# Shaping a minibinder for an archaeal HTH iclR-type domain-containing protein

Target sequence: MRTTGDQEEVCILEAIRTANMHRDEVAESLVDNSVLIIAAATARRALTVREISTVTNIPLATCYKIVEKMSTLGLLAETGKVRTSTRGKASMYTASMRSFSVDLTNGSIDMHVTWKNGQIMNINREVCMTVPQGEVPAGADASLGMMAK

Starting binder, 74 residues: QLSSFQLLEKAVYLAKKNGVEGSSFTYRVDGEKPVSFYDFLLDLLEQAPDVDSDEEERAIAEAERARRRARRRQ

Modelled complex:
């Protein structure tokens, strides 16, 4: 019979594999402060969504949405369930990553995620330097974001 | 309103436009008090302000045309 630690490790490894299949969505999610706060709150032990909401001070309904997205992307591993007094069982979640860094050079975003198992996921995204293309017809396309200046 | 990632992309664009060298942000989920990613972005944007260089370039070009016209009148 496996110990609880072994089961948690398997769930974390599966979450890491999932995250590597969603590299672009993971990169976009990791720069959201709420995602980083939830990852930090669940780093050392698994928490239910209610516990996450309490420790992060993020409203409960919002926490459910963020945790669901993070779990789908592999940023949280669902490691088990705990019995509650009113609703049967609640899922528990722990962060799959250890650290995240962003290096910014010459129009590129280089992201490095170190997972709890020591693996590193690398993402490079070149930022398109959108030159005004001179594509604004006389008066017709004033909706381009550059006009906000 | 820009998403956090769109704000990051804007900050990278402006940093390159202003010749600002690379910056980095590191977040450790189990580390000491991490710097907020939002605070990192604000700091980067302060180093690379959103100056409307198109308007500045147009003003320079207008001034240059005026100088050339003045020289022709001599």
């Amino acid at each position: 019979m496996r110990t609880t630690g072994d089961q948690e490790e398997v769930c974390i490894l599966e979450a890491i594999r999932t995250a590597n299949m969603h590299r672009d969505e993971v990169a976009e999610s990791l720069v959201d402060n709420s995602v980083l706060i939830i990852a930090a709150a669940t780093a050392r032990r698994a928490l239910t969504v209610r516990e996450i909401s309490t420790v992060t001070n993020i409203p409960l309904a919002t926490c459910y949405k963020i945790v669901e997205k993070m779990s789908t992307l592999g940023l949280l591993a669902e490691t088990g369930k705990v019995r509650t007094s009113t609703r049967g069982k609640a899922s528990m979640y722990t962060a799959s990553m250890r650290s995240f860094s962003v290096d910014l050079t010459n129009g590129s975003i280089d992201m490095h995620v170190t997972w709890k198992n020591g693996q590193i996921m690398n993402i490079n995204r070149e930022v398109c330097m959108t030159v005004p293309q001179g594509e604004v017809p006389a008066g017709a396309d004033a909706s381009l974001g550059m006009m906000a200046k | 309103q820009l998403s956090s990632f769109q704000l990051l992309e804007k900050a990278v664009y402006l940093a390159k436009k202003n010749g600002v060298e690379g910056s980095s942000f590191t977040y450790r989920v189990d580390g000491e008090k991490p710097v907020s990613f939002y605070d990192f972005l604000l700091d980067l944007l302060e180093q690379a302000p959103d100056v409307d260089s198109d308007e500045e370039e147009r003003a320079i070009a207008e001034a240059e045309r005026a100088r050339r016209r003045a020289r022709r009148r001599q």

The target, an HTH iclR-type domain-containing protein from Archaea, offers a strand edge beside a largely hydrophobic surface. The binder's strand pairs with the backbone of target Phe100, Val102 and Leu104, while its first helix lies across target Val31, Leu104, Ile109 and Val127. All structures and binding outcomes here are computed predictions, not measurements.

Each design makes swaps in the reference, the best binder so far. Swaps carry forward only when their design becomes the new reference.

## 1. D50E

How does D50E look for binding? Unremarkable, with predicted binding about the same. Binder Asp50 sits in a loop without lasting target contact, and the longer, equally charged glutamate finds none either. The pose shifts and binder Lys16 leaves target Asn106, at no evident cost.

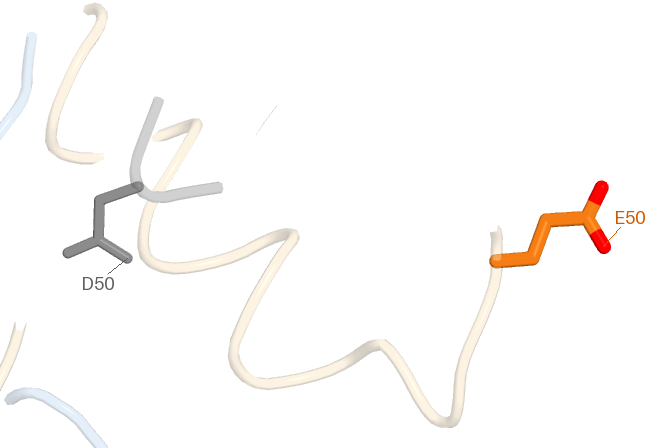
D50E with the old binder laid onto the new pose, old side chain gray and new orange; target residues, otherwise blue, are too distant to appear. In every panel, a dashed line is a polar contact in that particular model; the text counts only contacts that most of the models share.

## 2. S24W

How would S24W change the interaction with the target? It is predicted to weaken it. Binder Ser24 lies in the pairing strand against target Asp103, and with tryptophan there the binder cannot be placed reliably. A bulky ring probably suits this polar spot less well than a small hydroxyl.

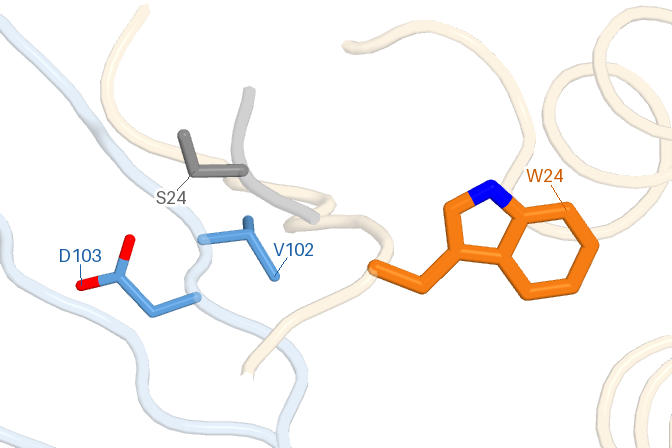
S24W laid onto the earlier pose, beside target Val102 and Asp103.

## 3. S23V+T26V+Y27I+F37Y

How would you characterise the impact of S23V+T26V+Y27I+F37Y on the bound state? The modelled complex is destabilised, and its geometry becomes uncertain. In the reference, binder Ser23 pairs with target Leu104, binder Thr26 meets target Ser101, and binder Phe37 rests on target Val31. Binder Tyr27 hydrogen-bonds to the backbone of target Leu36, which an isoleucine side chain cannot do. That loss may matter, but no swap is isolated.

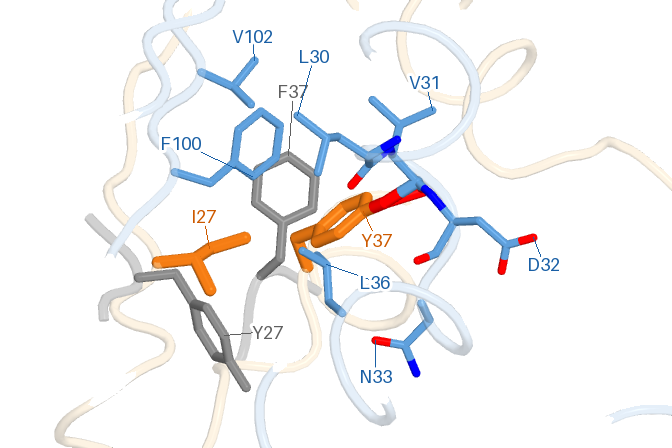
Y27I+F37Y near target Val31, Leu36, Phe100 and Val102.

## 4. K16A+S23A+R28L+S36N

How does K16A+S23A+R28L+S36N look for binding? Predicted binding holds level. Binder Ala23 keeps the backbone bond to target Leu104, which needs no hydroxyl. Binder Ala16 leaves target Asn106, binder Leu28 only grazes target Arg98 and Ser99, and position 36 stays marginal. The shifted pose also loses the salt bridge from binder Glu9 to target Arg125, suggesting it is dispensable.

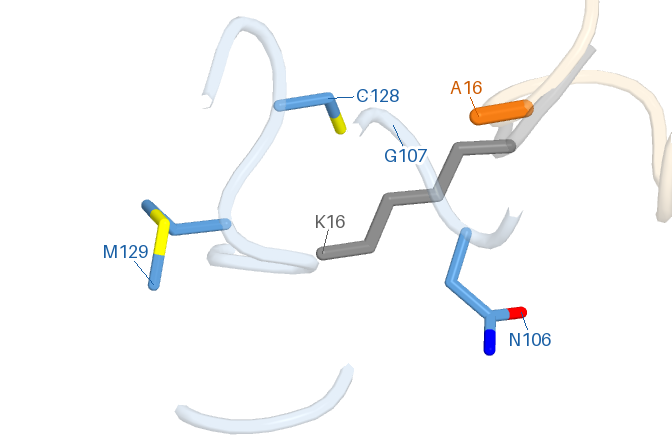
K16A near target Asn106, Gly107, Cys128 and Met129.

## 5. E32D

How would E32D change the interaction? It is expected to make little difference. The swap shortens an acidic side chain in a binder loop, and neither version engages the target steadily. Binder Lys16 again parts from target Asn106 without apparent penalty.

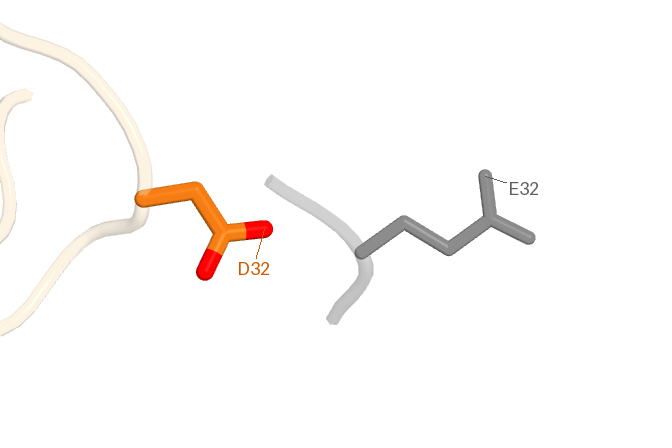
E32D with the old binder laid onto the new pose and no target residue near enough to draw.

## 6. L8S+Y13L+Y27L+F37W

What does L8S+Y13L+Y27L+F37W do to the bound state? It is predicted to destabilise it, leaving no dependable pose. Binder Leu8 covers target Leu104 and Ile109, a greasy patch poorly suited to serine. Losing binder Tyr27 removes the side-chain bond to target Leu36, and the other swaps alter the partners of target Met129 and Val31. Any of these could contribute.

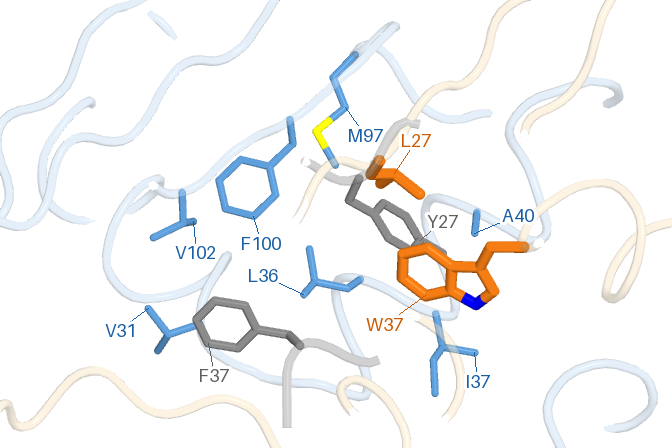
Y27L+F37W near target Val31, Leu36, Ala40 and Phe100.

## 7. F25M

How does F25M look for binding? Neutral, according to the prediction. Binder Phe25 leans on target Phe100 and pairs with the backbone of target Val102; methionine retains only the pairing. Nearby, binder Phe5 gains target Ile109 and binder Phe37 gains target Val102, while binder Glu9 and Lys16 lose contacts. Hydrophobic repacking may offset the missing ring.

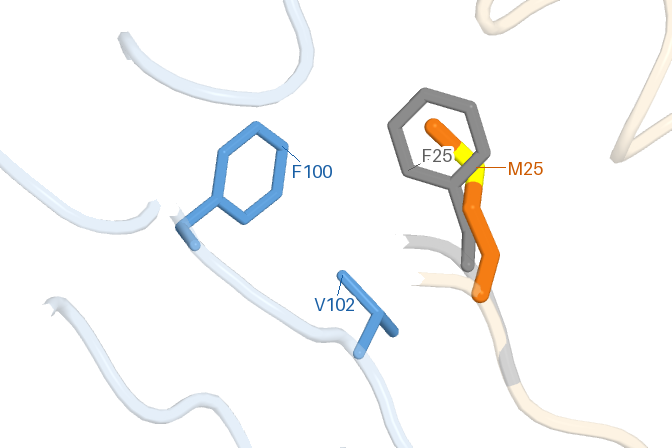
F25M beside target Phe100 and Val102.

## 8. F5D+L8P+S24R+D50N

How would F5D+L8P+S24R+D50N change the interaction? It would weaken predicted binding, and no clear placement emerges. Binder Phe5 nestles among target Ala27, Glu28, Val31 and Arg125, where aspartate offers charge in place of a broad nonpolar face. Proline at position 8 may distort the helix over target Leu104 and Ile109. Both are plausible causes, although S24R also changes the neighbour of target Asp103. Binder position 50 lies outside the interface.

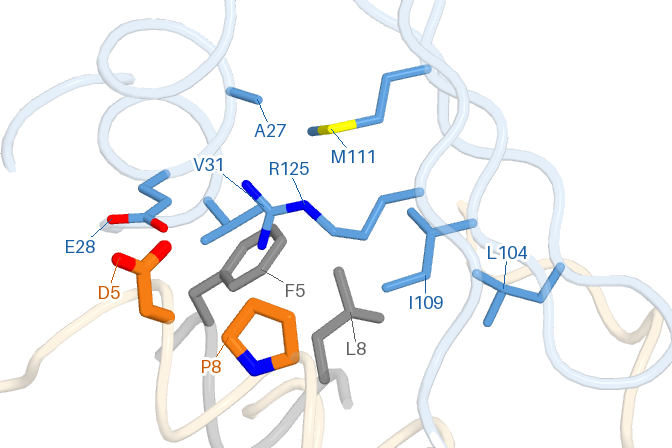
F5D+L8P laid onto the earlier pose, near target Val31, Leu104, Ile109 and Arg125.

## 9. F5I+V12I+K16R+F37Q

How does F5I+V12I+K16R+F37Q affect the bound state? The computed complex is less stable, with its arrangement unresolved. Target Val31 loses its aromatic partners, binder Phe5 and Phe37. Binder Val12, already against target Leu104, Gly107, Ile109 and Val127, grows larger, while position 16 stays positive. Lost packing or crowding could be responsible, but their effects cannot be separated.

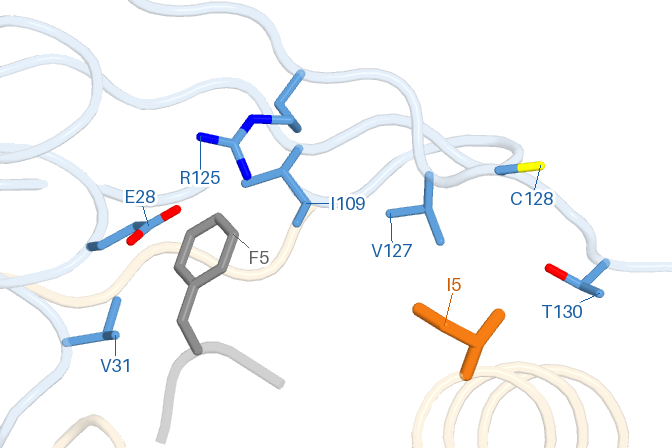
F5I laid onto the earlier pose, near target Glu28, Val31, Ile109 and Arg125.

## 10. K16R

How does K16R alone look for binding? Predicted binding is essentially unchanged. Binder Lys16 touches target Asn106, whereas arginine, in a shifted pose, hydrogen-bonds to the backbone of target Gly107. Such a bond competes with water and may bring little net gain. This points to the other swaps as the trouble in design 9.

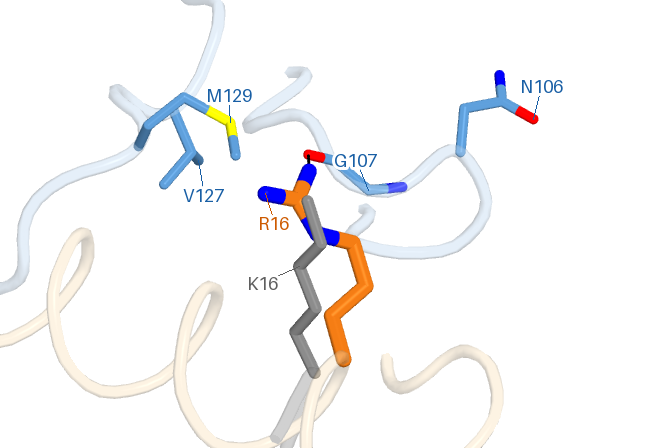
K16R near target Asn106, Gly107, Val127 and Met129.

## 11. V12A+Y13A+K16A+P34K

How would V12A+Y13A+K16A+P34K change the interaction? It is predicted to strengthen it, and this design becomes the reference. Binder Ala12 still reaches target Leu104, Ile109 and Val127. Target Met129, formerly against binder Tyr13, now meets binder Ala16, while binder Lys34 has no steady partner.

As the pose shifts, binder Ser4 hydrogen-bonds to the backbone of target Val31. Binder Phe5 trades target Ala27 for Met111, and binder Leu8 trades target Leu104 for Val102. Smaller side chains may let the first helix settle more snugly, though no single swap can take the credit.

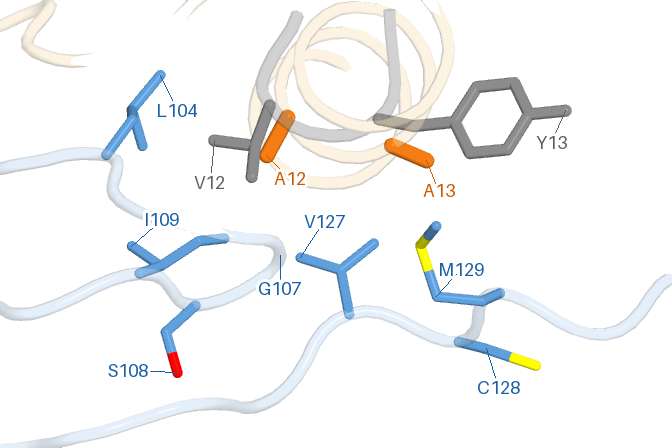
V12A+Y13A near target Leu104, Ile109, Val127 and Met129.

## 12. L7D+A12W+D30W+S53L

How would you characterise the impact of L7D+A12W+D30W+S53L? The predicted bound state is severely destabilised, with no trustworthy pose. Binder Ala12 faces target Leu104, Ile109 and Val127, where tryptophan probably cannot fit. The other sites look less involved: binder Leu7 skims target Met147, binder Asp30 skims target Ala43, Arg44 and Arg98, and binder Ser53 has no lasting contact. Their swaps could still contribute.

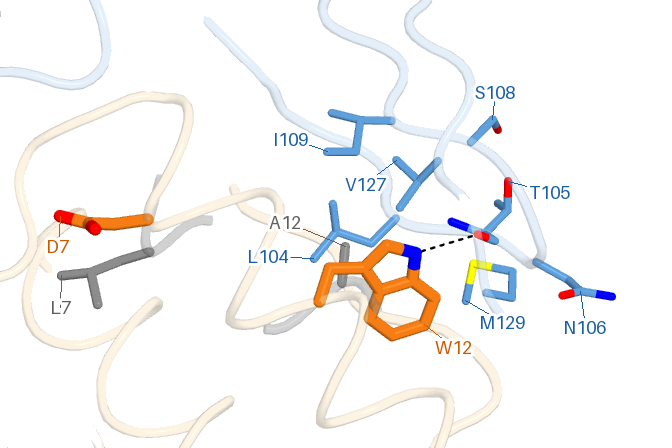
A12W+L7D near target Leu104, Ile109, Val127 and Met129.

## 13. A13L+F37L+L42F+E56D

How does A13L+F37L+L42F+E56D look for binding? Much like the reference, as modelled. Binder Leu13 makes fuller contact with target Val127, Cys128 and Met129. Binder Leu37 keeps target Val31 but loses a backbone hydrogen bond to target Asn33, and binder Leu44 leaves target Leu104 as the pose shifts. Positions 42 and 56 remain unengaged. Gains and losses may cancel.

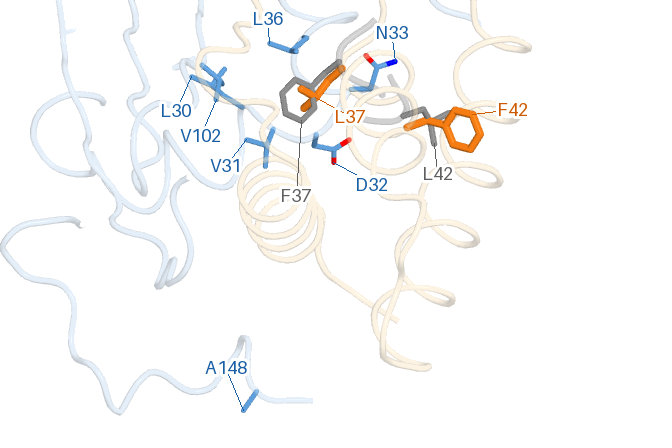
F37L+L42F with target Val31, Asn33, Leu36 and Val102.

## 14. S23A

How would S23A change the interaction? It likely wouldn't, going by the prediction. Binder Ala23 preserves the backbone pairing with target Leu104 and adds nonpolar contact with it in a shifted pose. As in design 4, the serine hydroxyl seems unnecessary.

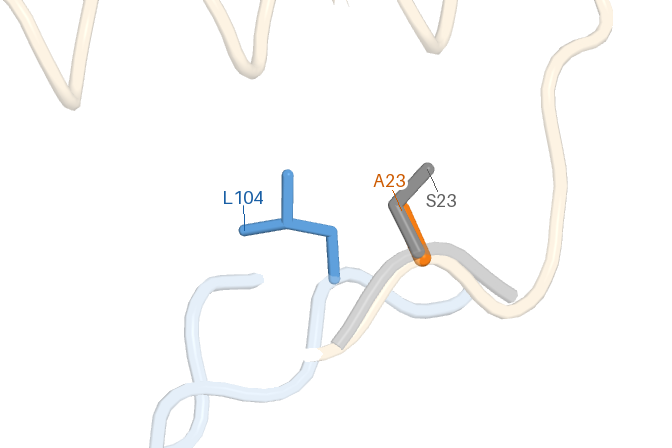
S23A beside target Leu104.

## 15. K10Y

What is the impact of K10Y on the bound state? The modelled complex is stabilised, and K10Y joins the reference. Binder Lys10, in the first helix, touches target Met147, yet tyrosine makes no steady target contact. The gains appear far along the chain as the pose shifts: binder Ala70 meets target Asn33, and binder Arg73 hydrogen-bonds to target Ser34 and lies against target Ile58. The benefit seems indirect, by a route the contacts do not reveal.

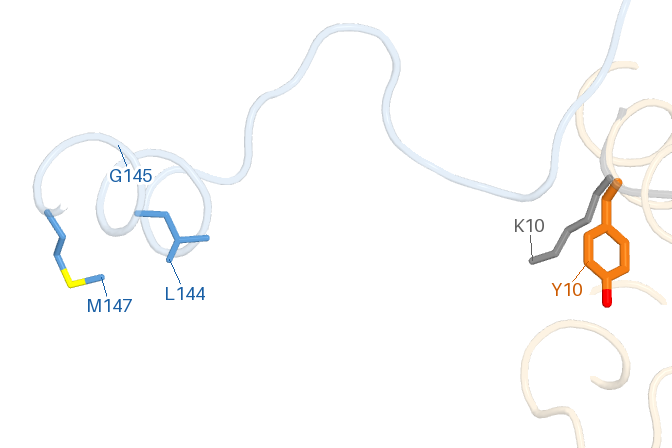
K10Y with target Leu144, Gly145 and Met147.

## 16. A13G

How does A13G look for binding? Unremarkable, with computed binding about level. Binder Ala13 only brushes target Val127, Cys128 and Met129, and glycine remains similarly peripheral. Glycine generally costs helix stability, but the methyl group appears to add little here.

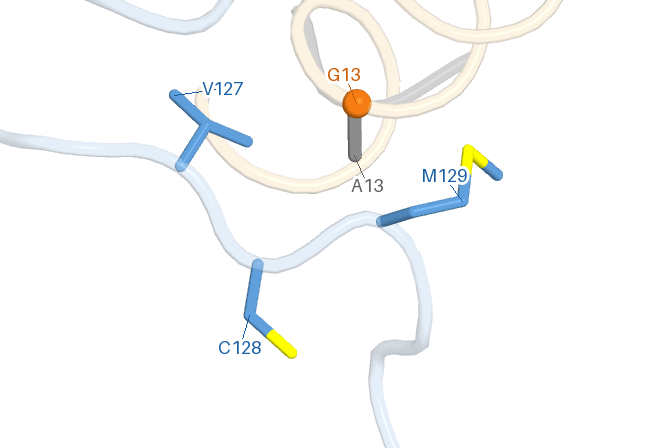
A13G near target Val127, Cys128 and Met129.

## 17. A66L

How would A66L change the interaction? It is expected to strengthen it, and the swap is kept. Binder position 66 lies in the third helix, and neither alanine nor leucine touches the target steadily. Leucine might help organise the binder's tail, but the contacts do not explain the gain.

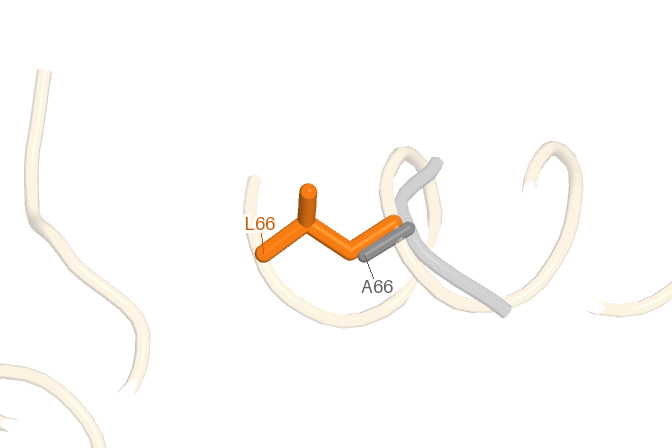
A66L, with no target residue close enough to draw.

## What this target wants

Design 17 is the best overall. It carries K10Y+V12A+Y13A+K16A+P34K+A66L, has a confidently modelled interface, and is predicted to bind far better than the start.

Final sequence: QLSSFQLLEYAAALAAKNGVEGSSFTYRVDGEKKVSFYDFLLDLLEQAPDVDSDEEERAIAEAERLRRRARRRQ

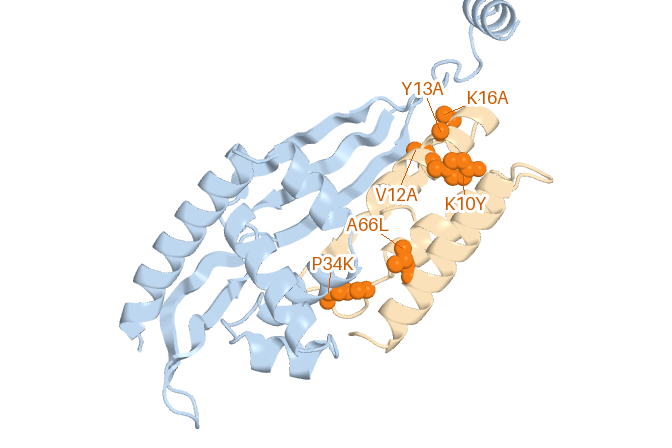
The final complex, target pale blue and binder pale orange, with side chains that differ from the start as orange spheres.

The predictions favour a binder whose residues 22 to 29 run along target Arg98 to Leu104, held by backbone hydrogen bonds. In this binder segment, position 23 accepts serine or alanine, and 25 accepts phenylalanine or methionine. The best design retains small Ser24, Tyr27 with its bond to target Leu36, and nonpolar Val29.

Beside the strand, they favour a hydrophobic binder face: aromatic Phe5 against target Val31 and Met111, Leu8 against target Val102 and Ile109, and a small residue at 12 against target Leu104 and Ile109. Phenylalanine or leucine at 37 covers target Val31. Binder positions 13 and 16 tolerate variety. Binder Tyr10 and Leu66 appear to help indirectly, and the tail adds hydrogen bonds to target Ser34, Thr56 and Asn57.

The clearest swap to avoid is S24W. With less certainty, because those swaps come in groups, the predictions also disfavour bulk at 12, polar residues or proline in the patch formed by 5 and 8, and replacing binder Tyr27 with an aliphatic side chain.